# Reading a minibinder's interface with a PadR-like regulator

The surface this minibinder covers is largely hydrophobic, built from the helices and loops of a bacterial transcriptional regulator of the PadR-like family. It includes a glycine- and methionine-rich stretch near the N-terminus, a cluster of aromatic side chains, and a C-terminal helix where nonpolar residues lie among charged ones.

The target, possibly one domain of the full protein: MKGFGRGLGMGKGMGFAPGFWLRAFVLFALSKKELHGYELLNMMEKYFPEFSFYKGPSGMGTGYRILRMLEMEGLIGSRWETGEGPAKRVYFLTPLGERVKNEIIEYIKDMRDRIEKFLEFAEGKEV

The starting binder, 63 residues with two helices: SPSKDELLELLREMRDAMRRIIREMKKESEEGDDDDEERPIIIGQLTFFKEQLSFFIKILEDL

Computed backbone of the complex, before any changes:
Amino acid sequence: MKGFGRGLGMGKGMGFAPGFWLRAFVLFALSKKELHGYELLNMMEKYFPEFSFYKGPSGMGTGYRILRMLEMEGLIGSRWETGEGPAKRVYFLTPLGERVKNEIIEYIKDMRDRIEKFLEFAEGKEV
Amino acid sequence: SPSKDELLELLREMRDAMRRIIREMKKESEEGDDDDEERPIIIGQLTFFKEQLSFFIKILEDL
């Protein structure tokens, strides 16, 4: 049993890569509607408290860095929304971001299939 | 497309399967060799992964 989960990809499945769930969350949240940066950052800090609320010496927290990286990758876009108050940054999912979101779903389906095979072995359904 | 609902169902299936796997590994630990030092570590890793699934399920339900 020791190496079985590893042989089915569970060895790489030390879980998902760091930040995987946070990145997935951002893409799925923006697939529903556009969000102001403050809204999105508040949600990220609420749901992923292991990422520091503390802004580093540069004044940026980990959540903001994730948004910047996703924007640089072309997965999300942003624009300034002007009105009666200070300008606010609005984020939206790009067509590439939508495609990557769907690829994330397919990746998780593959993981589900590996887990089910592991379960079949663990329960003795395959000899 | 209802990708949130699809993902949520997928994660719940995975979590439930992980619960069963962990249960089976614990059964063998109760009957097994005391020298199997890797089994508790593997169970801990699987439990942590299942907790990540449970956590993200709650986020999606809240969303």

Every structure and binding outcome here is computed, and none is measured. Each variant is compared with the parent sequence, meaning the best design so far. Mutations are always in the binder.

## 1. R39W

Q: What does a tryptophan do in place of Arg39, in the binder's second helix?

A: R39W leaves predicted affinity about the same. The arginine only grazes the target's Met1, whereas the tryptophan rests against Met1 and Lys2. Chain ends are often mobile, so added contact there may be worth little.

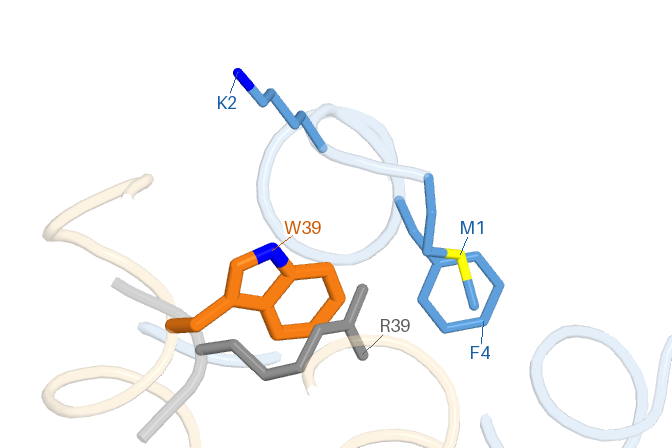
R39W near the target's Met1, Lys2 and Phe4, with the old side chain in gray, the new one in orange and target residues in blue. Dashes in these pictures mark polar contacts in a single prediction; the text follows the consensus of the predictions, so the two can differ.

## 2. M18H

Q: How does histidine compare with methionine at position 18 of the first helix?

A: M18H is expected to be a much weaker binder. Met18 lies against the target's Ile115, and with histidine the complex can no longer be modelled reliably. A rigid, polar ring is probably a poor substitute for a flexible, greasy chain here.

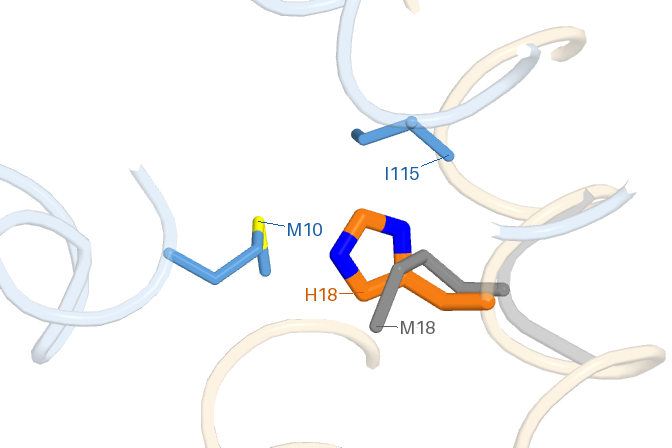
M18H laid onto the parent's pose, with the target's Met10 and Ile115.

## 3. F55L

Q: What follows when Phe55, in the second helix, becomes leucine?

A: With F55L, predicted affinity increases. Phe55 presses against the target's Tyr47 and Phe48, which the leucine only brushes, and the binder's Phe49 picks up the target's Met14. Less local contact is no obvious route to a gain, though the smaller side chain may let the helix settle better. This variant becomes the parent sequence.

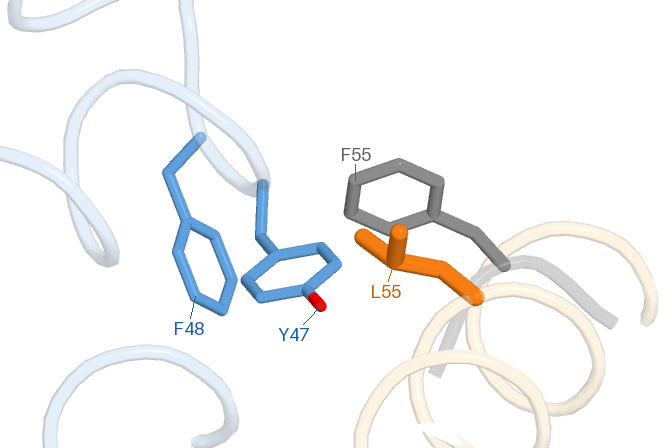
F55L beside the target's Tyr47 and Phe48.

## 4. Q52F

Q: How does the second helix respond to an aromatic ring in place of Gln52?

A: Computed binding holds roughly steady with Q52F. The glutamine touches the target's Trp21, and the phenylalanine adds the target's Phe16 and Phe48. Meanwhile, the binder's Phe49 loses the target's Met14, Phe16 and Ile115, so the gains may simply be offset.

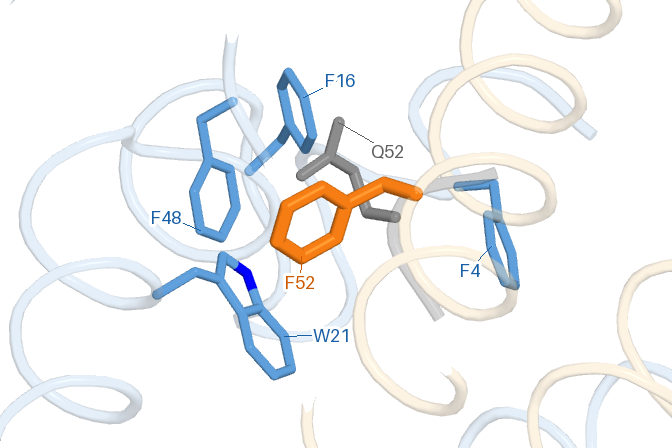
Q52F with the target's Phe4, Phe16, Trp21 and Phe48.

## 5. F56H

Q: What happens when histidine replaces Phe56 in the second helix?

A: F56H is predicted to diminish binding sharply. Phe56 nestles among the target's Trp21, Ala24, Phe25 and Phe28, while the variant yields no trustworthy binding arrangement. Histidine keeps a flat ring, but its nitrogens need hydrogen-bond partners that this oily pocket is unlikely to supply.

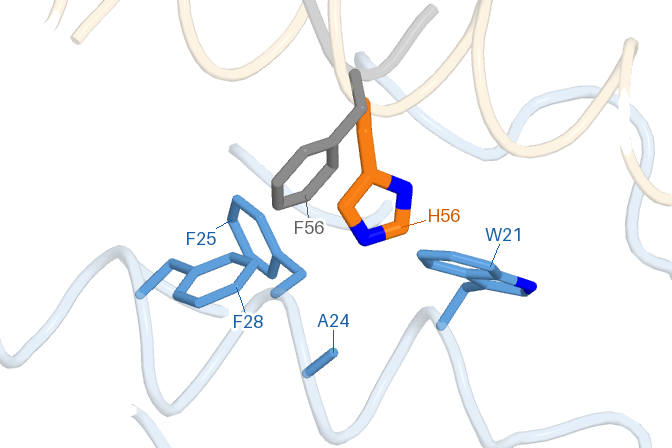
F56H among the target's Trp21, Ala24, Phe25 and Phe28.

## 6. F49W

Q: What does a larger ring do at position 49 of the second helix?

A: F49W makes little difference to the modelled interaction. Phe49 touches the target's Met14, Phe16 and Ile115, whereas tryptophan sits against Met14 and Gly15. The site seems able to accommodate different hydrophobic shapes.

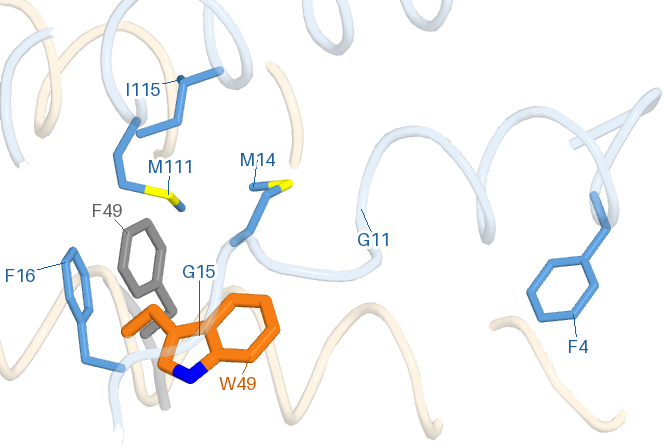
F49W with the target's Met14, Gly15, Phe16, Ile115 and nearby residues.

## 7. P2F

Q: What comes of exchanging Pro2, in the binder's N-terminal loop, for phenylalanine?

A: P2F is predicted to boost binding. Proline touches the target's Ile105, and phenylalanine keeps that contact while reaching Lys109. The ring plausibly covers more nonpolar surface, including the hydrocarbon stem of the lysine. The binder's Phe49 also gains the target's Met111. The parent sequence now carries P2F+F55L.

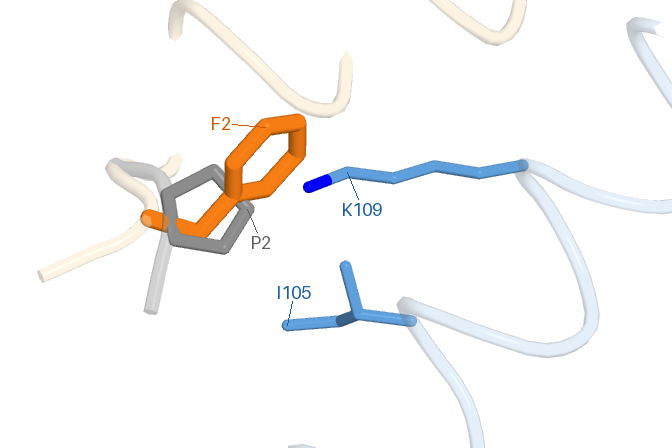
P2F next to the target's Ile105 and Lys109.

## 8. I21F

Q: How does phenylalanine fare in place of Ile21 in the first helix?

A: Computed binding goes down steeply with I21F. Isoleucine fits against the target's Phe118 and Leu119. The ring keeps Phe118 but trades Leu119 for Leu8 and Ile115, and the binder's Glu24 and Leu46 lose the target's Ala122 and Phe118, respectively. Its different shape seems to unsettle the surrounding packing.

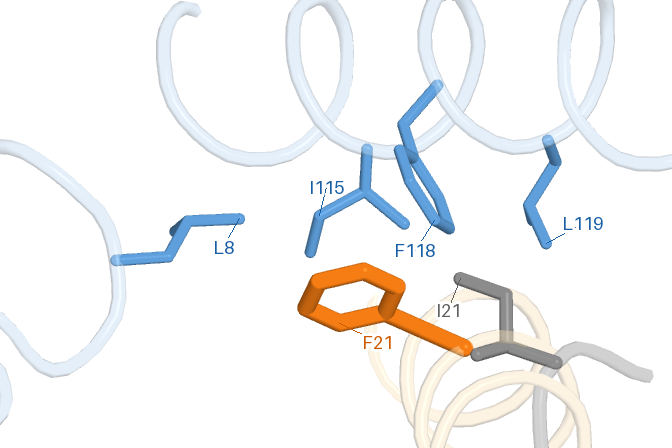
I21F with the target's Leu8, Ile115, Phe118 and Leu119.

## 9. I21L

Q: And what about leucine, an isomer of isoleucine, at the same position?

A: With I21L, predicted affinity decreases. Leucine retains the target's Leu119 but exchanges Phe118 for Phe4. As with phenylalanine, the binder's Met18 loses the target's Met14, and Glu24 loses the target's Ala122. Both results suggest that hydrophobicity is not enough and that isoleucine's branching suits this spot.

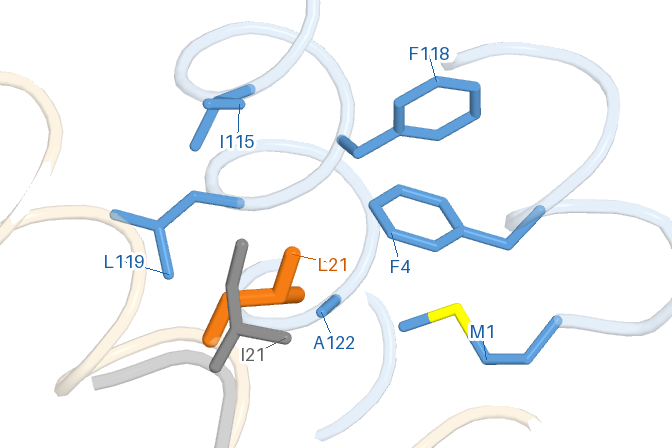
I21L with the target's Phe4, Phe118, Leu119 and nearby residues.

## 10. L55M

Q: What changes if Leu55 becomes a flexible methionine?

A: L55M is expected to bind about as well as the parent sequence. Leucine skims the target's Tyr47 and Phe48, while methionine leans on Trp21. Taken with F55L, this suggests that either nonaromatic hydrophobic side chain suits the position better than the original ring.

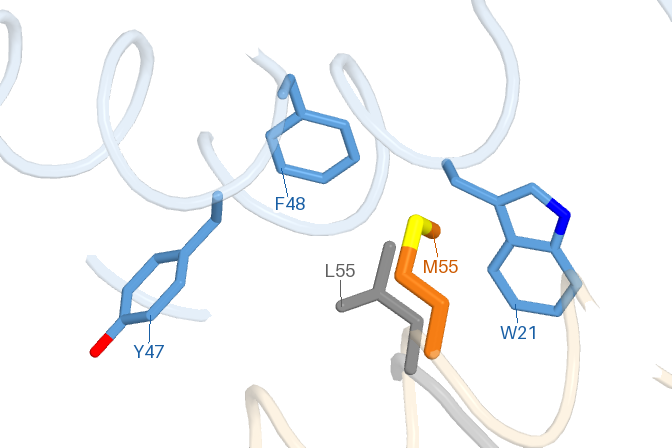
L55M with the target's Trp21, Tyr47 and Phe48.

## 11. A17L

Q: What is the effect of enlarging Ala17, in the first helix, to leucine?

A: The modelled interaction gets weaker with A17L. Alanine lies just within reach of the target's Ile115 and Leu119, and leucine presses into Ile115 and Glu116. Farther off, the binder's Phe49, Phe56 and Leu63 lose the target's Met111, Phe28 and Ala29, respectively. The extra bulk may act as a wedge that shifts the binder.

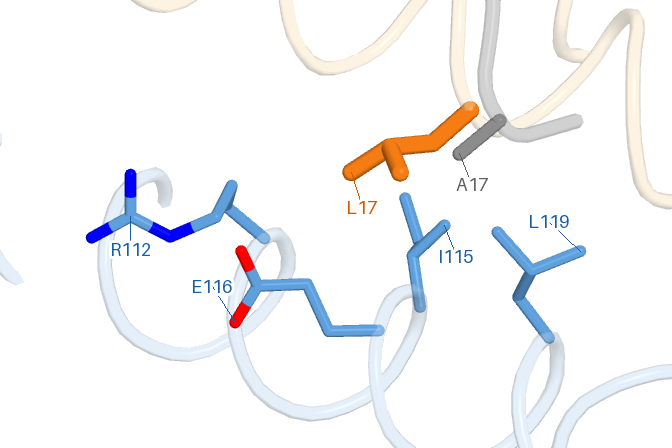
A17L facing the target's Arg112, Ile115, Glu116 and Leu119.

## 12. L7T

Q: How does threonine perform in place of Leu7, early in the first helix?

A: L7T is expected to be a weaker binder. Both side chains touch the target's Phe28, but threonine offers less nonpolar surface and is less at home in a helix. The binder's Lys4 also comes near the target's Lys32, a potentially repulsive pairing. Any of these could contribute.

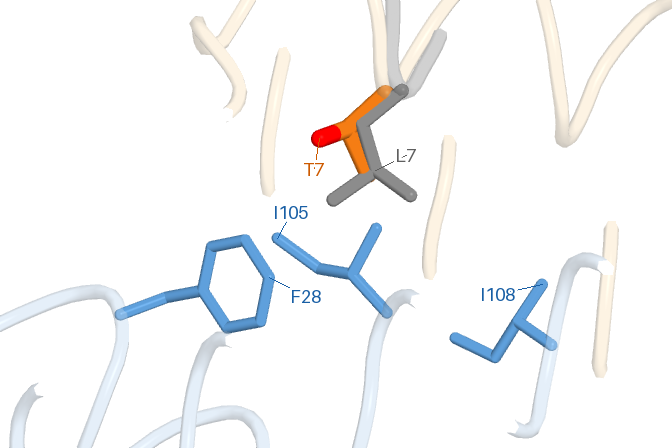
L7T with the target's Phe28, Ile105 and Ile108.

## 13. I42L

Q: What does swapping isoleucine for leucine do at position 42 of the second helix?

A: Predicted affinity is essentially unchanged by I42L. Isoleucine meets the target's Leu8, Gly11 and Lys12, and leucine keeps Leu8 and Gly11. Branching appears to matter less here than at binder position 21.

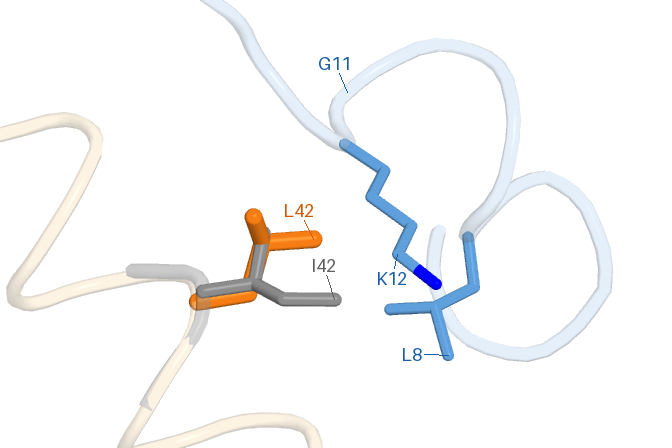
I42L beside the target's Leu8, Gly11 and Lys12.

## 14. L46F

Q: What happens one helical turn along, when Leu46 becomes phenylalanine?

A: L46F leaves computed binding near the parent's level. The ring preserves leucine's contacts with the target's Met14 and Phe118 and adds Met10, while the binder's Phe49 loses the target's Met111. Pliable methionines may make room for the ring without rewarding it.

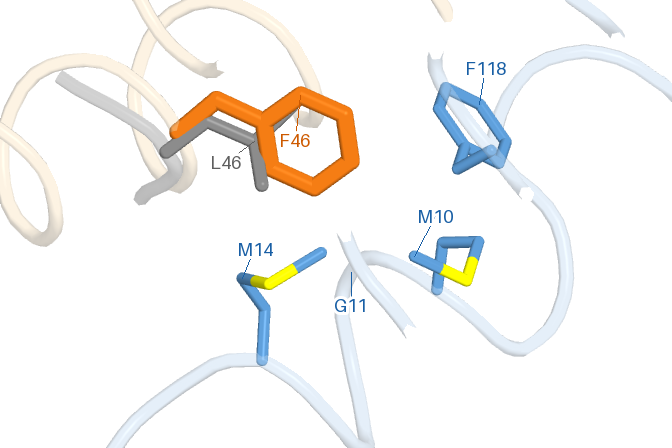
L46F with the target's Met10, Gly11, Met14 and Phe118.

## 15. L63K

Q: What does lysine do in place of Leu63, the binder's last residue?

A: With L63K, the modelled interaction gets far weaker. Leu63 rests on the target's Ala29, and the lysine variant cannot be placed on the target with any certainty. Although it ends the chain, the leucine probably seals a hydrophobic edge where a charge is costly.

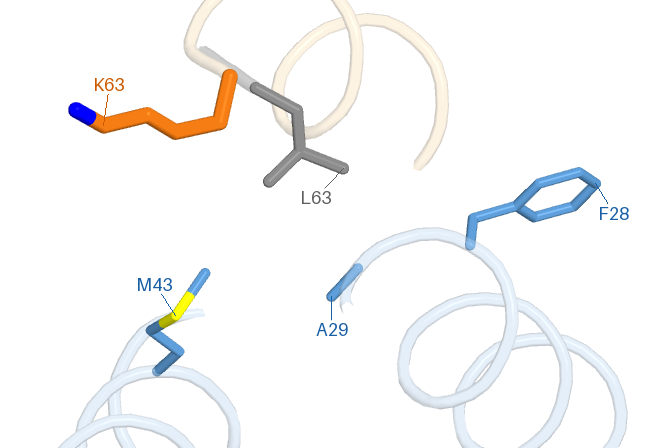
L63K superimposed on the parent's pose, with the target's Phe28, Ala29 and Met43.

## 16. E28D

Q: What results from shortening Glu28, in the first helix, to aspartate?

A: E28D has no appreciable effect on predicted affinity. Neither side chain makes lasting contact with the target and the charge is preserved, so the interface presumably has little to respond to.

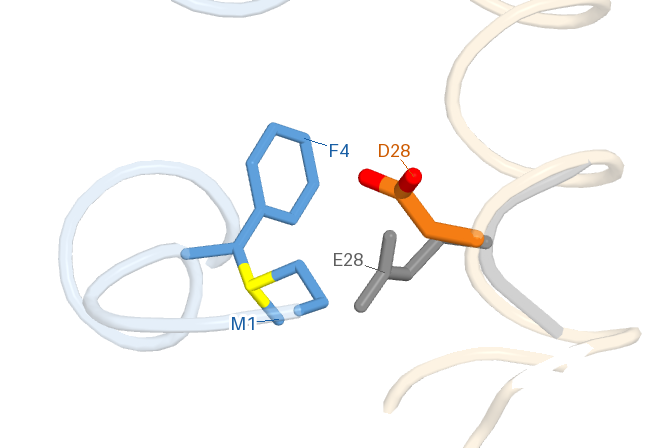
E28D with the target's Met1 and Phe4.

## 17. I59V

Q: How does trimming Ile59 to valine affect the end of the second helix?

A: The modelled interaction stays about as strong with I59V. Isoleucine contacts the target's Phe25, Tyr47 and Phe48, and valine gives up only Phe48. A branched hydrophobic side chain against the remaining rings appears sufficient.

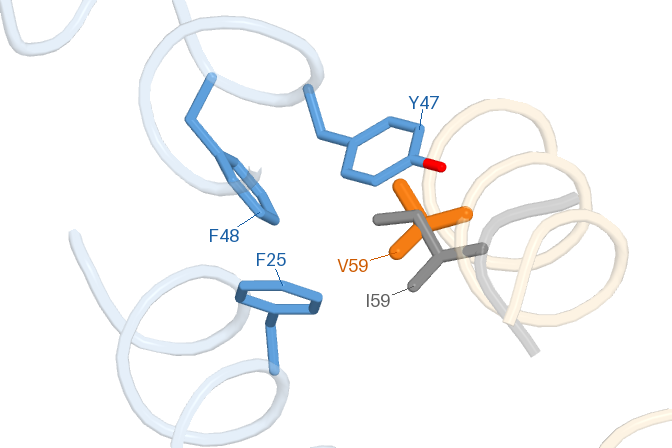
I59V with the target's Phe25, Tyr47 and Phe48.

## 18. L10F

Q: What follows from putting phenylalanine in place of Leu10 in the first helix?

A: Predicted affinity decreases greatly with L10F. Leucine tucks against the target's Ile108, Lys109 and Arg112, whereas the variant gives no dependable model of the complex. A broad, rigid ring may not fit so close to the target's helix.

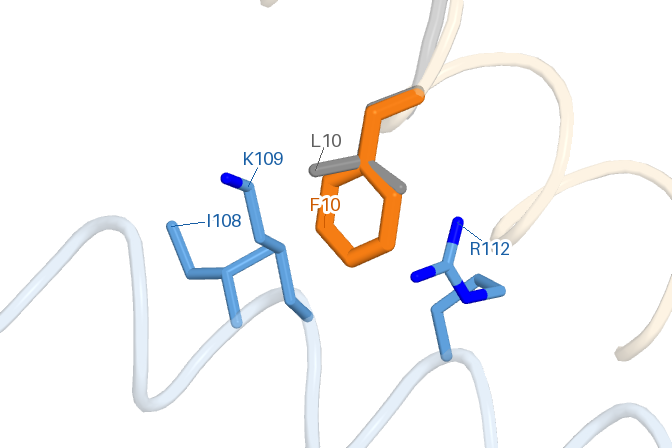
L10F placed on the parent's pose, with the target's Ile108, Lys109 and Arg112.

## 19. F49M

Q: How does methionine compare with the ring of Phe49?

A: F49M is predicted to leave binding much as it is. Methionine reaches the same target residues as phenylalanine: Met14, Gly15, Phe16, Met111 and Ile115. Some contacts slip elsewhere, but the position does not seem to require an aromatic side chain.

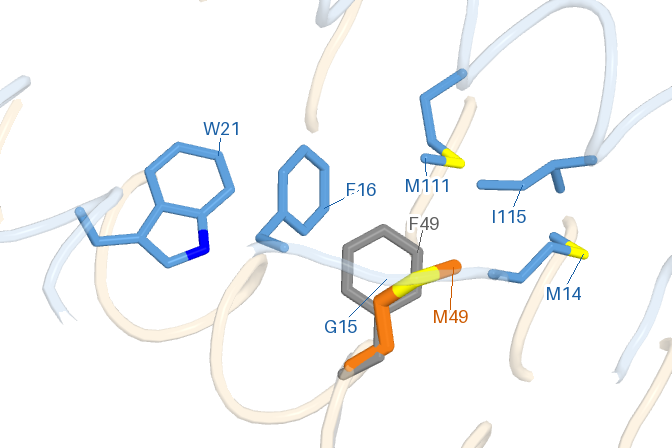
F49M with the target's Met14, Gly15, Phe16, Trp21, Met111 and Ile115.

## What this target wants from a binder

The best design carries P2F+F55L. It is expected to be a stronger binder than the starting design, and its interface is modelled with confidence.

Its sequence: SFSKDELLELLREMRDAMRRIIREMKKESEEGDDDDEERPIIIGQLTFFKEQLSLFIKILEDL

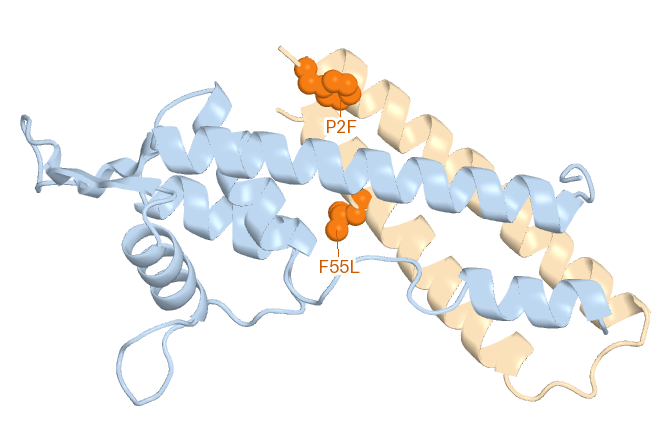
The final complex, with the target in pale blue, the binder in pale orange and the side chains changed from the start as orange spheres.

Along the target's C-terminal helix, the predictions favor closely fitted hydrophobic side chains: the binder's Leu10 against Ile108, Met18 against Ile115, and Ile21 against Phe118 and Leu119. They also favor a small residue at binder position 17 and phenylalanine over proline at position 2, beside the target's Ile105 and Lys109.

Around the target's aromatic cluster, they favor the binder's Phe56 in the pocket formed by Trp21, Ala24, Phe25 and Phe28, supported by leucines at binder positions 7 and 63. Position 55 does better with leucine or methionine than with phenylalanine. Binder positions 42, 46, 49 and 59 accept the hydrophobic alternatives tried, without predicted gain.

The changes to avoid are polar or charged side chains at binder positions 7, 18, 56 and 63, extra bulk at 10 and 17, and a different shape at 21. Against this surface, the predictions favor a hydrophobic side chain that fits over one that merely touches more of the target.